# Fitting an antibody to the strands and loops of an acyl dehydratase

How does an antibody grip a surface that mixes exposed backbone, hydrophobic side chains and charges of both signs? Each polar group it buries gives up water and needs a new partner, while the hydrophobic patches need a matching shape. Our target, an acyl dehydratase from Alphaproteobacteria, poses this problem.

Target sequence: MQSDRPLALGPFRLRVDPARAAAYAQETGGDGASVPLAYPAIWLAEPSLFSAVRDLCDQRDVVPVHESQSFSYDAPLVAGESYDLSVTMSSEETPPRLTMIGTVATPQGEPCARIETILRLVPRAGFGSAS

Starting antibody Fv: VH: EVQLVESGGGLVQPGGSLRLSCAASGFYISYFNMNWVRQAPGKGLEWVGQIAPRPAGGTTHYAESVKGRFTISRDDSKNSLYLQMNSLKTEDTAVYYCAREPTRGVNLEWYWGQGTTVTVSS VL: DIVMTQTPLSLSVTPGQPASISCKSSQSLLNLLGLHMLNWVLQKPGQSPQRLIYEASKRDSGVPDRFSGSGSGTDFTLKISRVEAEDVGVYYCMQDLRNITFGQGTKLEIK

H: and L: mark the antibody's heavy and light chains, each numbered sequentially, and residues without a prefix belong to the target. Every complex here is a computed model, so every binding outcome is a prediction rather than a measurement.

## CDR-H1 and CDR-L1

We begin with H:Y28I. The tyrosine, in CDR-H1, lies against Gln108 and Gly109 and hydrogen-bonds to the Gln108 backbone.

In this model, the mutation appears to improve binding, and the variant becomes our parent sequence, the standard for comparison. Isoleucine keeps only the Gln108 packing, but nearby H:Tyr31 gains contact with Pro11 and a hydrogen bond to Asp84. The smaller residue may let its neighbour settle.

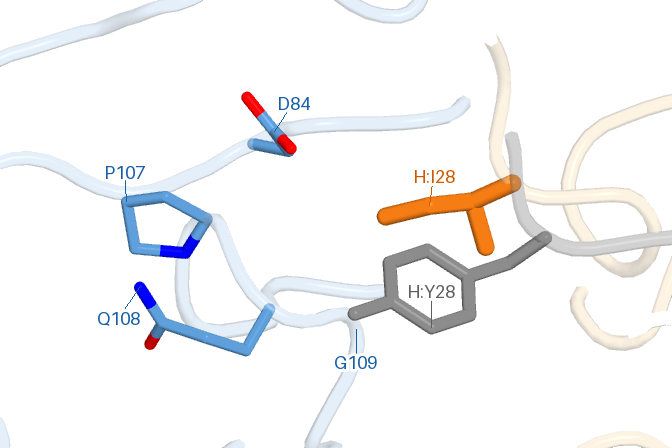
H:Y28I, with the old side chain gray, the new one orange, and target residues Asp84, Pro107, Gln108 and Gly109 blue. Here and below, any dashes link polar atoms that lie close in one sampled model; the text follows the consensus of the predictions, so the two can differ.

Now take H:Y31K + H:F32Q + L:G34Y. Both aromatic rings rest on Pro11, H:Tyr31 bonds to Asp84, and the glycine grazes Gln59 and Arg60.

Predicted affinity goes down, so the parent stays. Lysine forms a salt bridge with Asp84 and the new tyrosine meets Gln59 and Arg60, but Pro11 is largely uncovered. Aromatic rings suit proline, so that loss is a plausible cost.

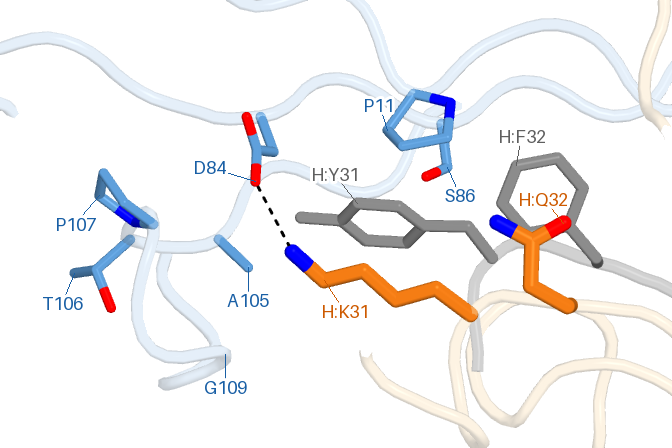
H:Y31K + H:F32Q near Pro11 and Asp84.

H:R104I takes us briefly into CDR-H3, where arginine lies along Leu7 and Leu9 and pairs its backbone with Ala8 and Gly10.

This variant is a far weaker predicted binder than the parent. Isoleucine keeps those contacts, yet H:Phe32 leaves Pro11 and H:Asn107 loses its bond to Gly10. Perhaps branching next to the backbone disturbs the surrounding loops.

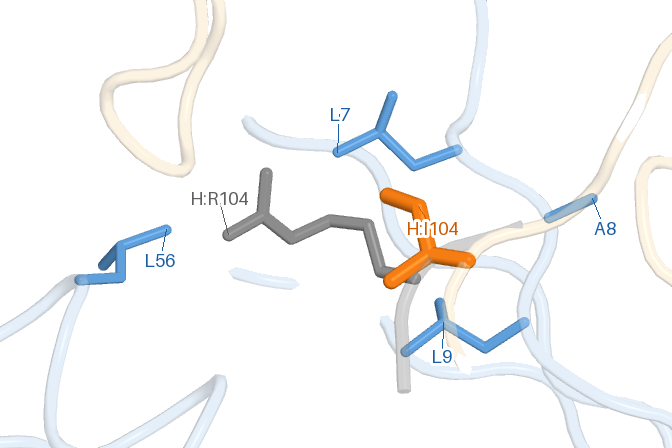
H:R104I with Leu7, Ala8, Leu9 and Leu56.

H:F32I + H:G105N + L:G34Q replaces a ring on Pro11 and two glycines, the heavy-chain one skimming Phe12, the other Gln59 and Arg60.

Modelled binding strength shrinks sharply. Asparagine reaches Leu9, Phe12 and the Ser48 backbone, while glutamine adds little. However, H:Ile32 finds no stable contact and H:Tyr31 loses Pro11 and Asp84, which again suggests that the aromatic pair matters.

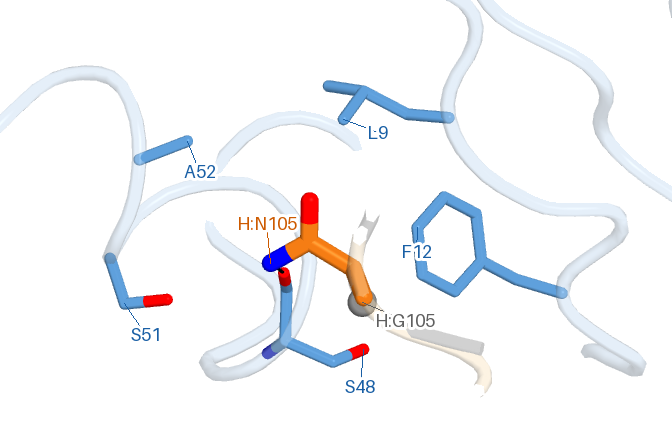
H:G105N near Leu9, Phe12 and Ser48.

## The target's N-terminal stretch

Consider H:R104E + L:L32D + L:R98K. H:Arg104 follows the target strand, L:Leu32 touches Ser91 and Glu93, and L:Arg98 makes a salt bridge with Asp4.

The combination is predicted to be neutral for binding, and we keep the parent. Glutamate preserves the strand contacts and lysine the bridge. Aspartate sits near the like charges of Asp4 and Glu93, possibly offset by added backbone bonds and a bridge from L:Asp96 to Arg5. In this company, H:104 does not seem to need a positive charge.

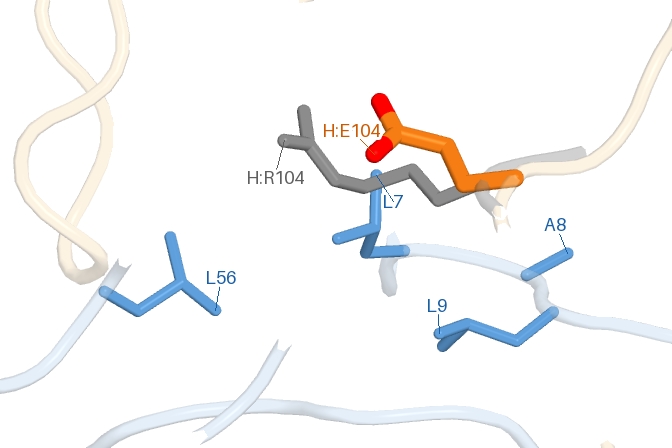
H:R104E beside Leu7, Ala8 and Leu9.

Next comes H:T103M + H:G105L + L:D96W. The threonine contacts Ala8 and Leu9 and bonds to the Gly10 backbone, the glycine brushes Phe12, and the aspartate's backbone bonds to Arg5.

In the model, these mutations appear to leave binding far worse. The antibody cannot be placed reliably, so we have no new contacts to read. Crowding by three larger side chains is only a guess.

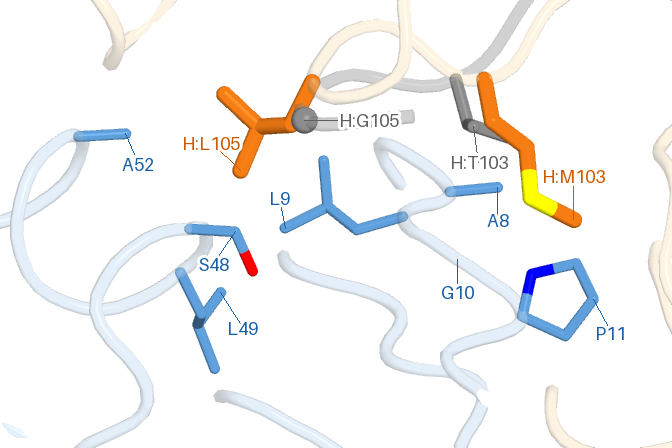
H:T103M + H:G105L with Ala8, Leu9, Gly10 and Ser48.

H:V106M lengthens a side chain that rests on Gly10 and Phe12.

Predicted affinity is flat, and valine stays. Methionine covers the same residues, so its extra length apparently buys nothing.

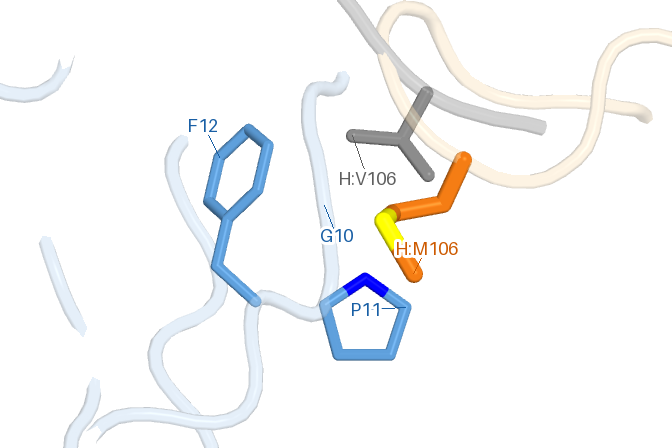
H:V106M beside Gly10, Pro11 and Phe12.

In L:L33A + L:M37L + L:N99L, the original leucine contacts Leu7 and Ser91, the methionine just reaches Leu7, and the asparagine holds Gln2.

We get a much weaker predicted binder, with no dependable bound arrangement. Stripping hydrophobic cover from Leu7 could explain it, although no mutation is tested alone.

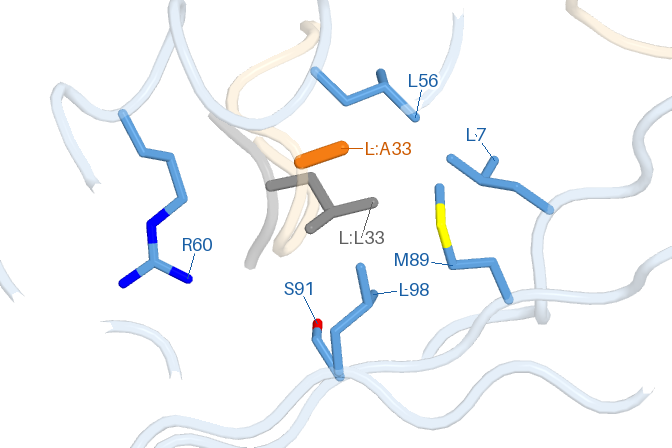
L:L33A laid onto the parent's pose, near Leu7, Leu56 and Ser91.

## Across the heavy-chain loops

H:P55T changes a CDR-H2 proline sitting on the strand residues Ser86 and Thr103.

Computed binding strength grows, and this variant becomes the parent sequence. Threonine retains both contacts and adds Thr88, through packing and a hydrogen bond from its own backbone. Removing the proline ring may free that backbone to meet this hydroxyl-rich surface.

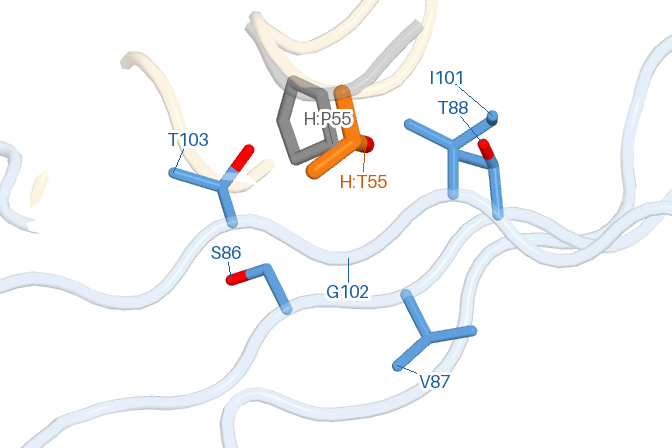
H:P55T against Ser86, Thr88 and Thr103.

What about H:E101P? This CDR-H3 glutamate forms a salt bridge with Arg5.

The mutation is predicted to be severely detrimental to binding. Proline makes no lasting contact, and the backbone bond from L:Asp96 to Arg5 also disappears. Losing the charge pair is the likely cause, perhaps compounded by proline's rigidity.

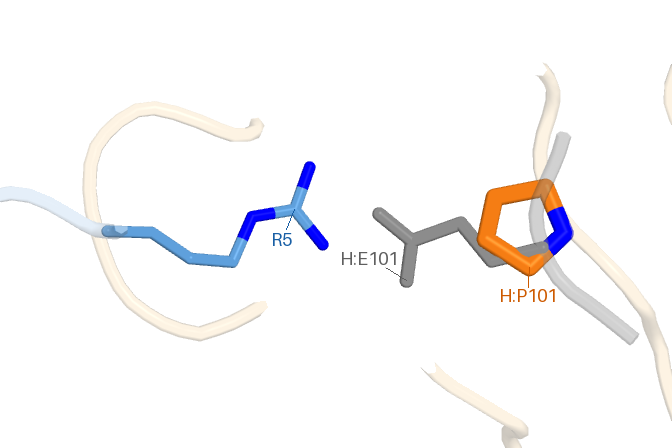
H:E101P with Arg5.

H:I28V trims the isoleucine that now touches Gln108 and Gly109.

Modelled binding appears no better or worse, so isoleucine remains. Valine keeps only Gly109, suggesting that the Gln108 contact contributes little.

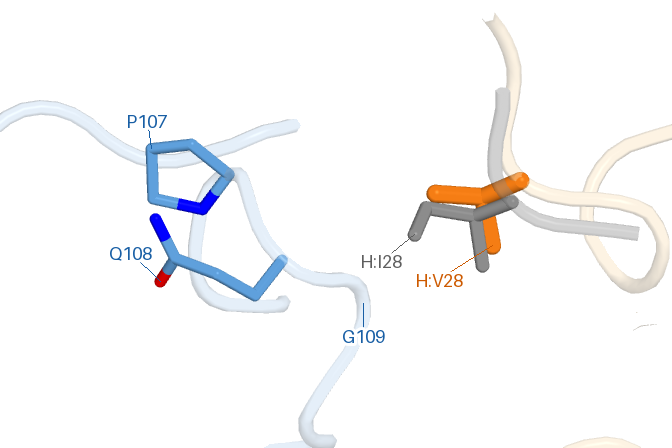
H:I28V near Pro107, Gln108 and Gly109.

## Around CDR-L1 and Asp4

H:P53N + H:R104K + L:L32T spans both chains. The proline scarcely meets Thr88, the arginine lies on Leu7 and Leu9, and the leucine contacts Ser91 and Glu93.

Predicted affinity goes up, and all three mutations enter the parent sequence. Asparagine stays peripheral, lysine preserves the strand pairing, and threonine adds hydrogen bonds to Asp4 and the Ser91 backbone. That hydroxyl is an attractive explanation, but we cannot separate the three contributions.

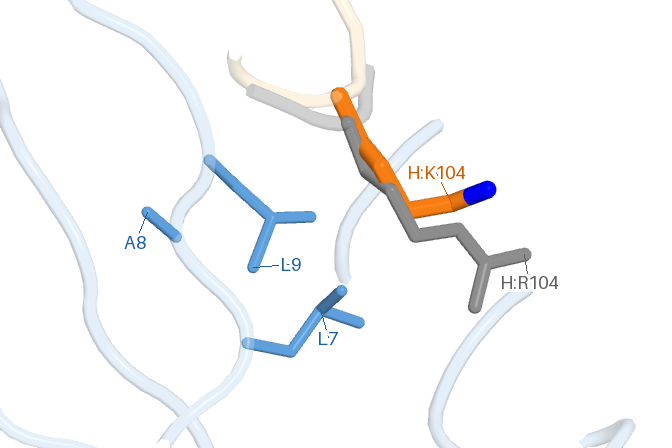
H:R104K along Leu7, Ala8 and Leu9.

L:T32E swaps that hydroxyl, bonded to Asp4 and Ser91, for a carboxylate.

The predicted binder is comparable to the parent, which we retain. Glutamate loses the side-chain bonds and brings like charge against Asp4, but its backbone still bonds to Asp4 and Arg60. The hydroxyl therefore looks dispensable.

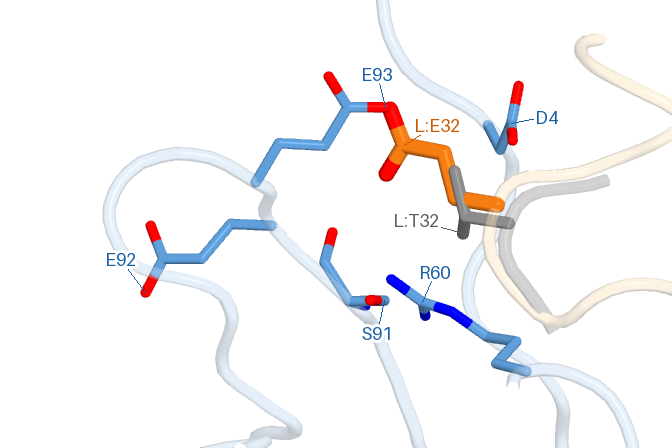
L:T32E among Asp4, Arg60, Ser91 and Glu93.

H:F32Y + L:T32I + L:R98K alters the ring on Pro11, the same threonine, and the arginine paired with Asp4.

Computed binding strength holds level, leaving the parent in place. Tyrosine only grazes Pro11, isoleucine exchanges hydrogen bonds for contact with Leu56 and Met89, and lysine keeps the bridge. Hydrophobic gains may balance the losses.

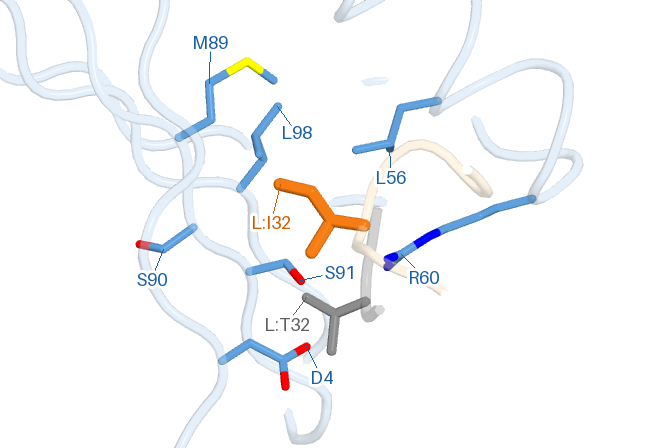
L:T32I near Asp4, Leu56 and Met89.

With H:G105L + L:N31H + L:T32Y, we replace a glycine brushing Phe12 and Ser48, an asparagine just reaching Asp4, and the threonine bonded to Asp4 and Ser91.

The expected effect on binding is neutral, so none carries forward. Leucine meets Leu9, Phe12, Leu49 and Ala52, histidine bonds to the Arg5 backbone, and tyrosine covers Ser91 and Glu93. Meanwhile H:Lys104 loses its Gly10 pairing and L:Asp96 its Arg5 bridge, possibly cancelling those gains.

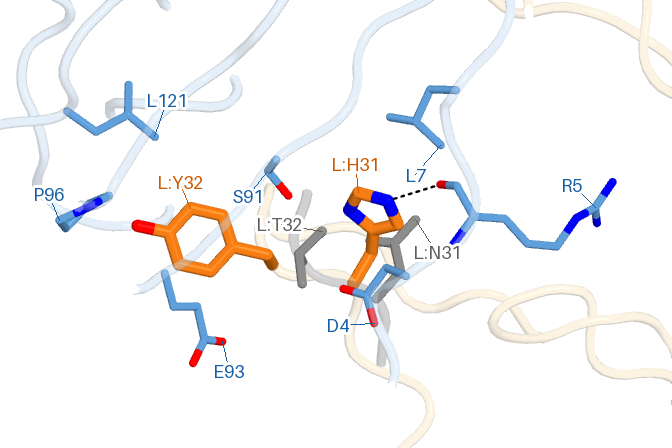
L:N31H + L:T32Y with Asp4, Arg5, Leu7, Ser91 and Glu93.

In L:G34D + L:H36D + L:R98K, the original glycine bonds through its backbone to Gln59, the histidine has no consistent partner, and the arginine pairs with Asp4.

In this model, binding appears about unchanged, and the parent stands. L:Asp34 bridges to Arg60, L:Asp36 stays unengaged, and lysine holds Asp4. The new bridge may simply offset losing the one between L:Asp96 and Arg5.

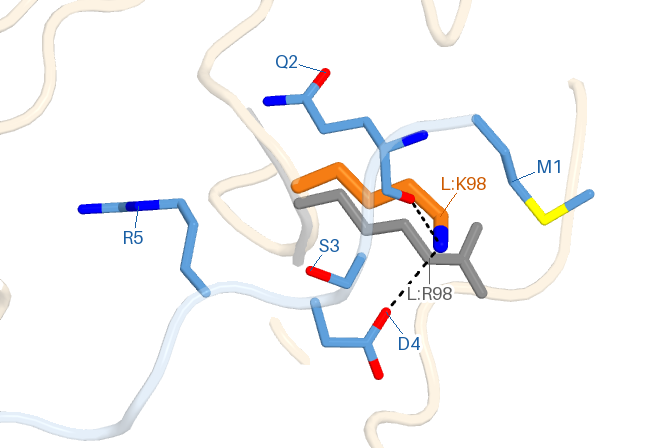
L:R98K beside Gln2, Ser3, Asp4 and Arg5.

## The whole interface

The best variant overall carries H:Y28I + H:P53N + H:P55T + H:R104K + L:L32T and is predicted to bind far better than the start, with a confidently modelled interface.

Its sequence: VH: EVQLVESGGGLVQPGGSLRLSCAASGFIISYFNMNWVRQAPGKGLEWVGQIANRTAGGTTHYAESVKGRFTISRDDSKNSLYLQMNSLKTEDTAVYYCAREPTKGVNLEWYWGQGTTVTVSS VL: DIVMTQTPLSLSVTPGQPASISCKSSQSLLNTLGLHMLNWVLQKPGQSPQRLIYEASKRDSGVPDRFSGSGSGTDFTLKISRVEAEDVGVYYCMQDLRNITFGQGTKLEIK

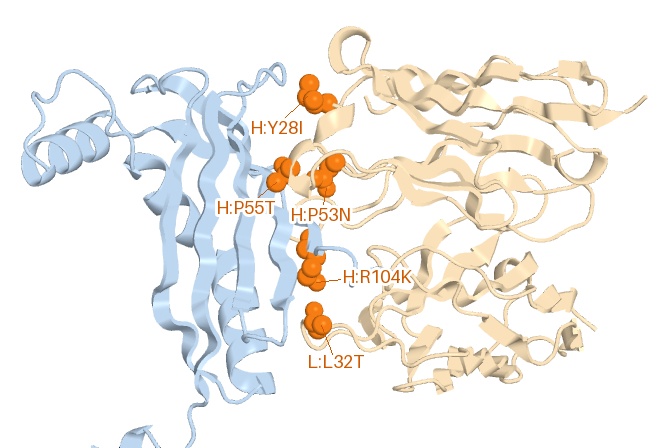
The final complex, with the target pale blue, the antibody pale orange, and side chains that differ from the start as orange spheres.

So what does this target want? The predictions favor backbone pairing with Ala8 and Gly10, supported by a long, unbranched, polar-tipped residue at H:104. They favor complementary charges, with glutamate at H:101 for Arg5 and arginine or lysine at L:98 for Asp4. Mutations made in groups also suggest keeping aromatics at H:31 and H:32 by Pro11, threonine at H:103, and leucine at L:33 over Leu7.

Around that core, the models prefer a compact aliphatic residue at H:28 and threonine at H:55, while L:32 tolerates varied chemistry. They argue against proline at H:101, isoleucine at H:104, and adding bulk at H:103, H:105 and L:96 together. Extra contacts seem to help only when the existing core survives them.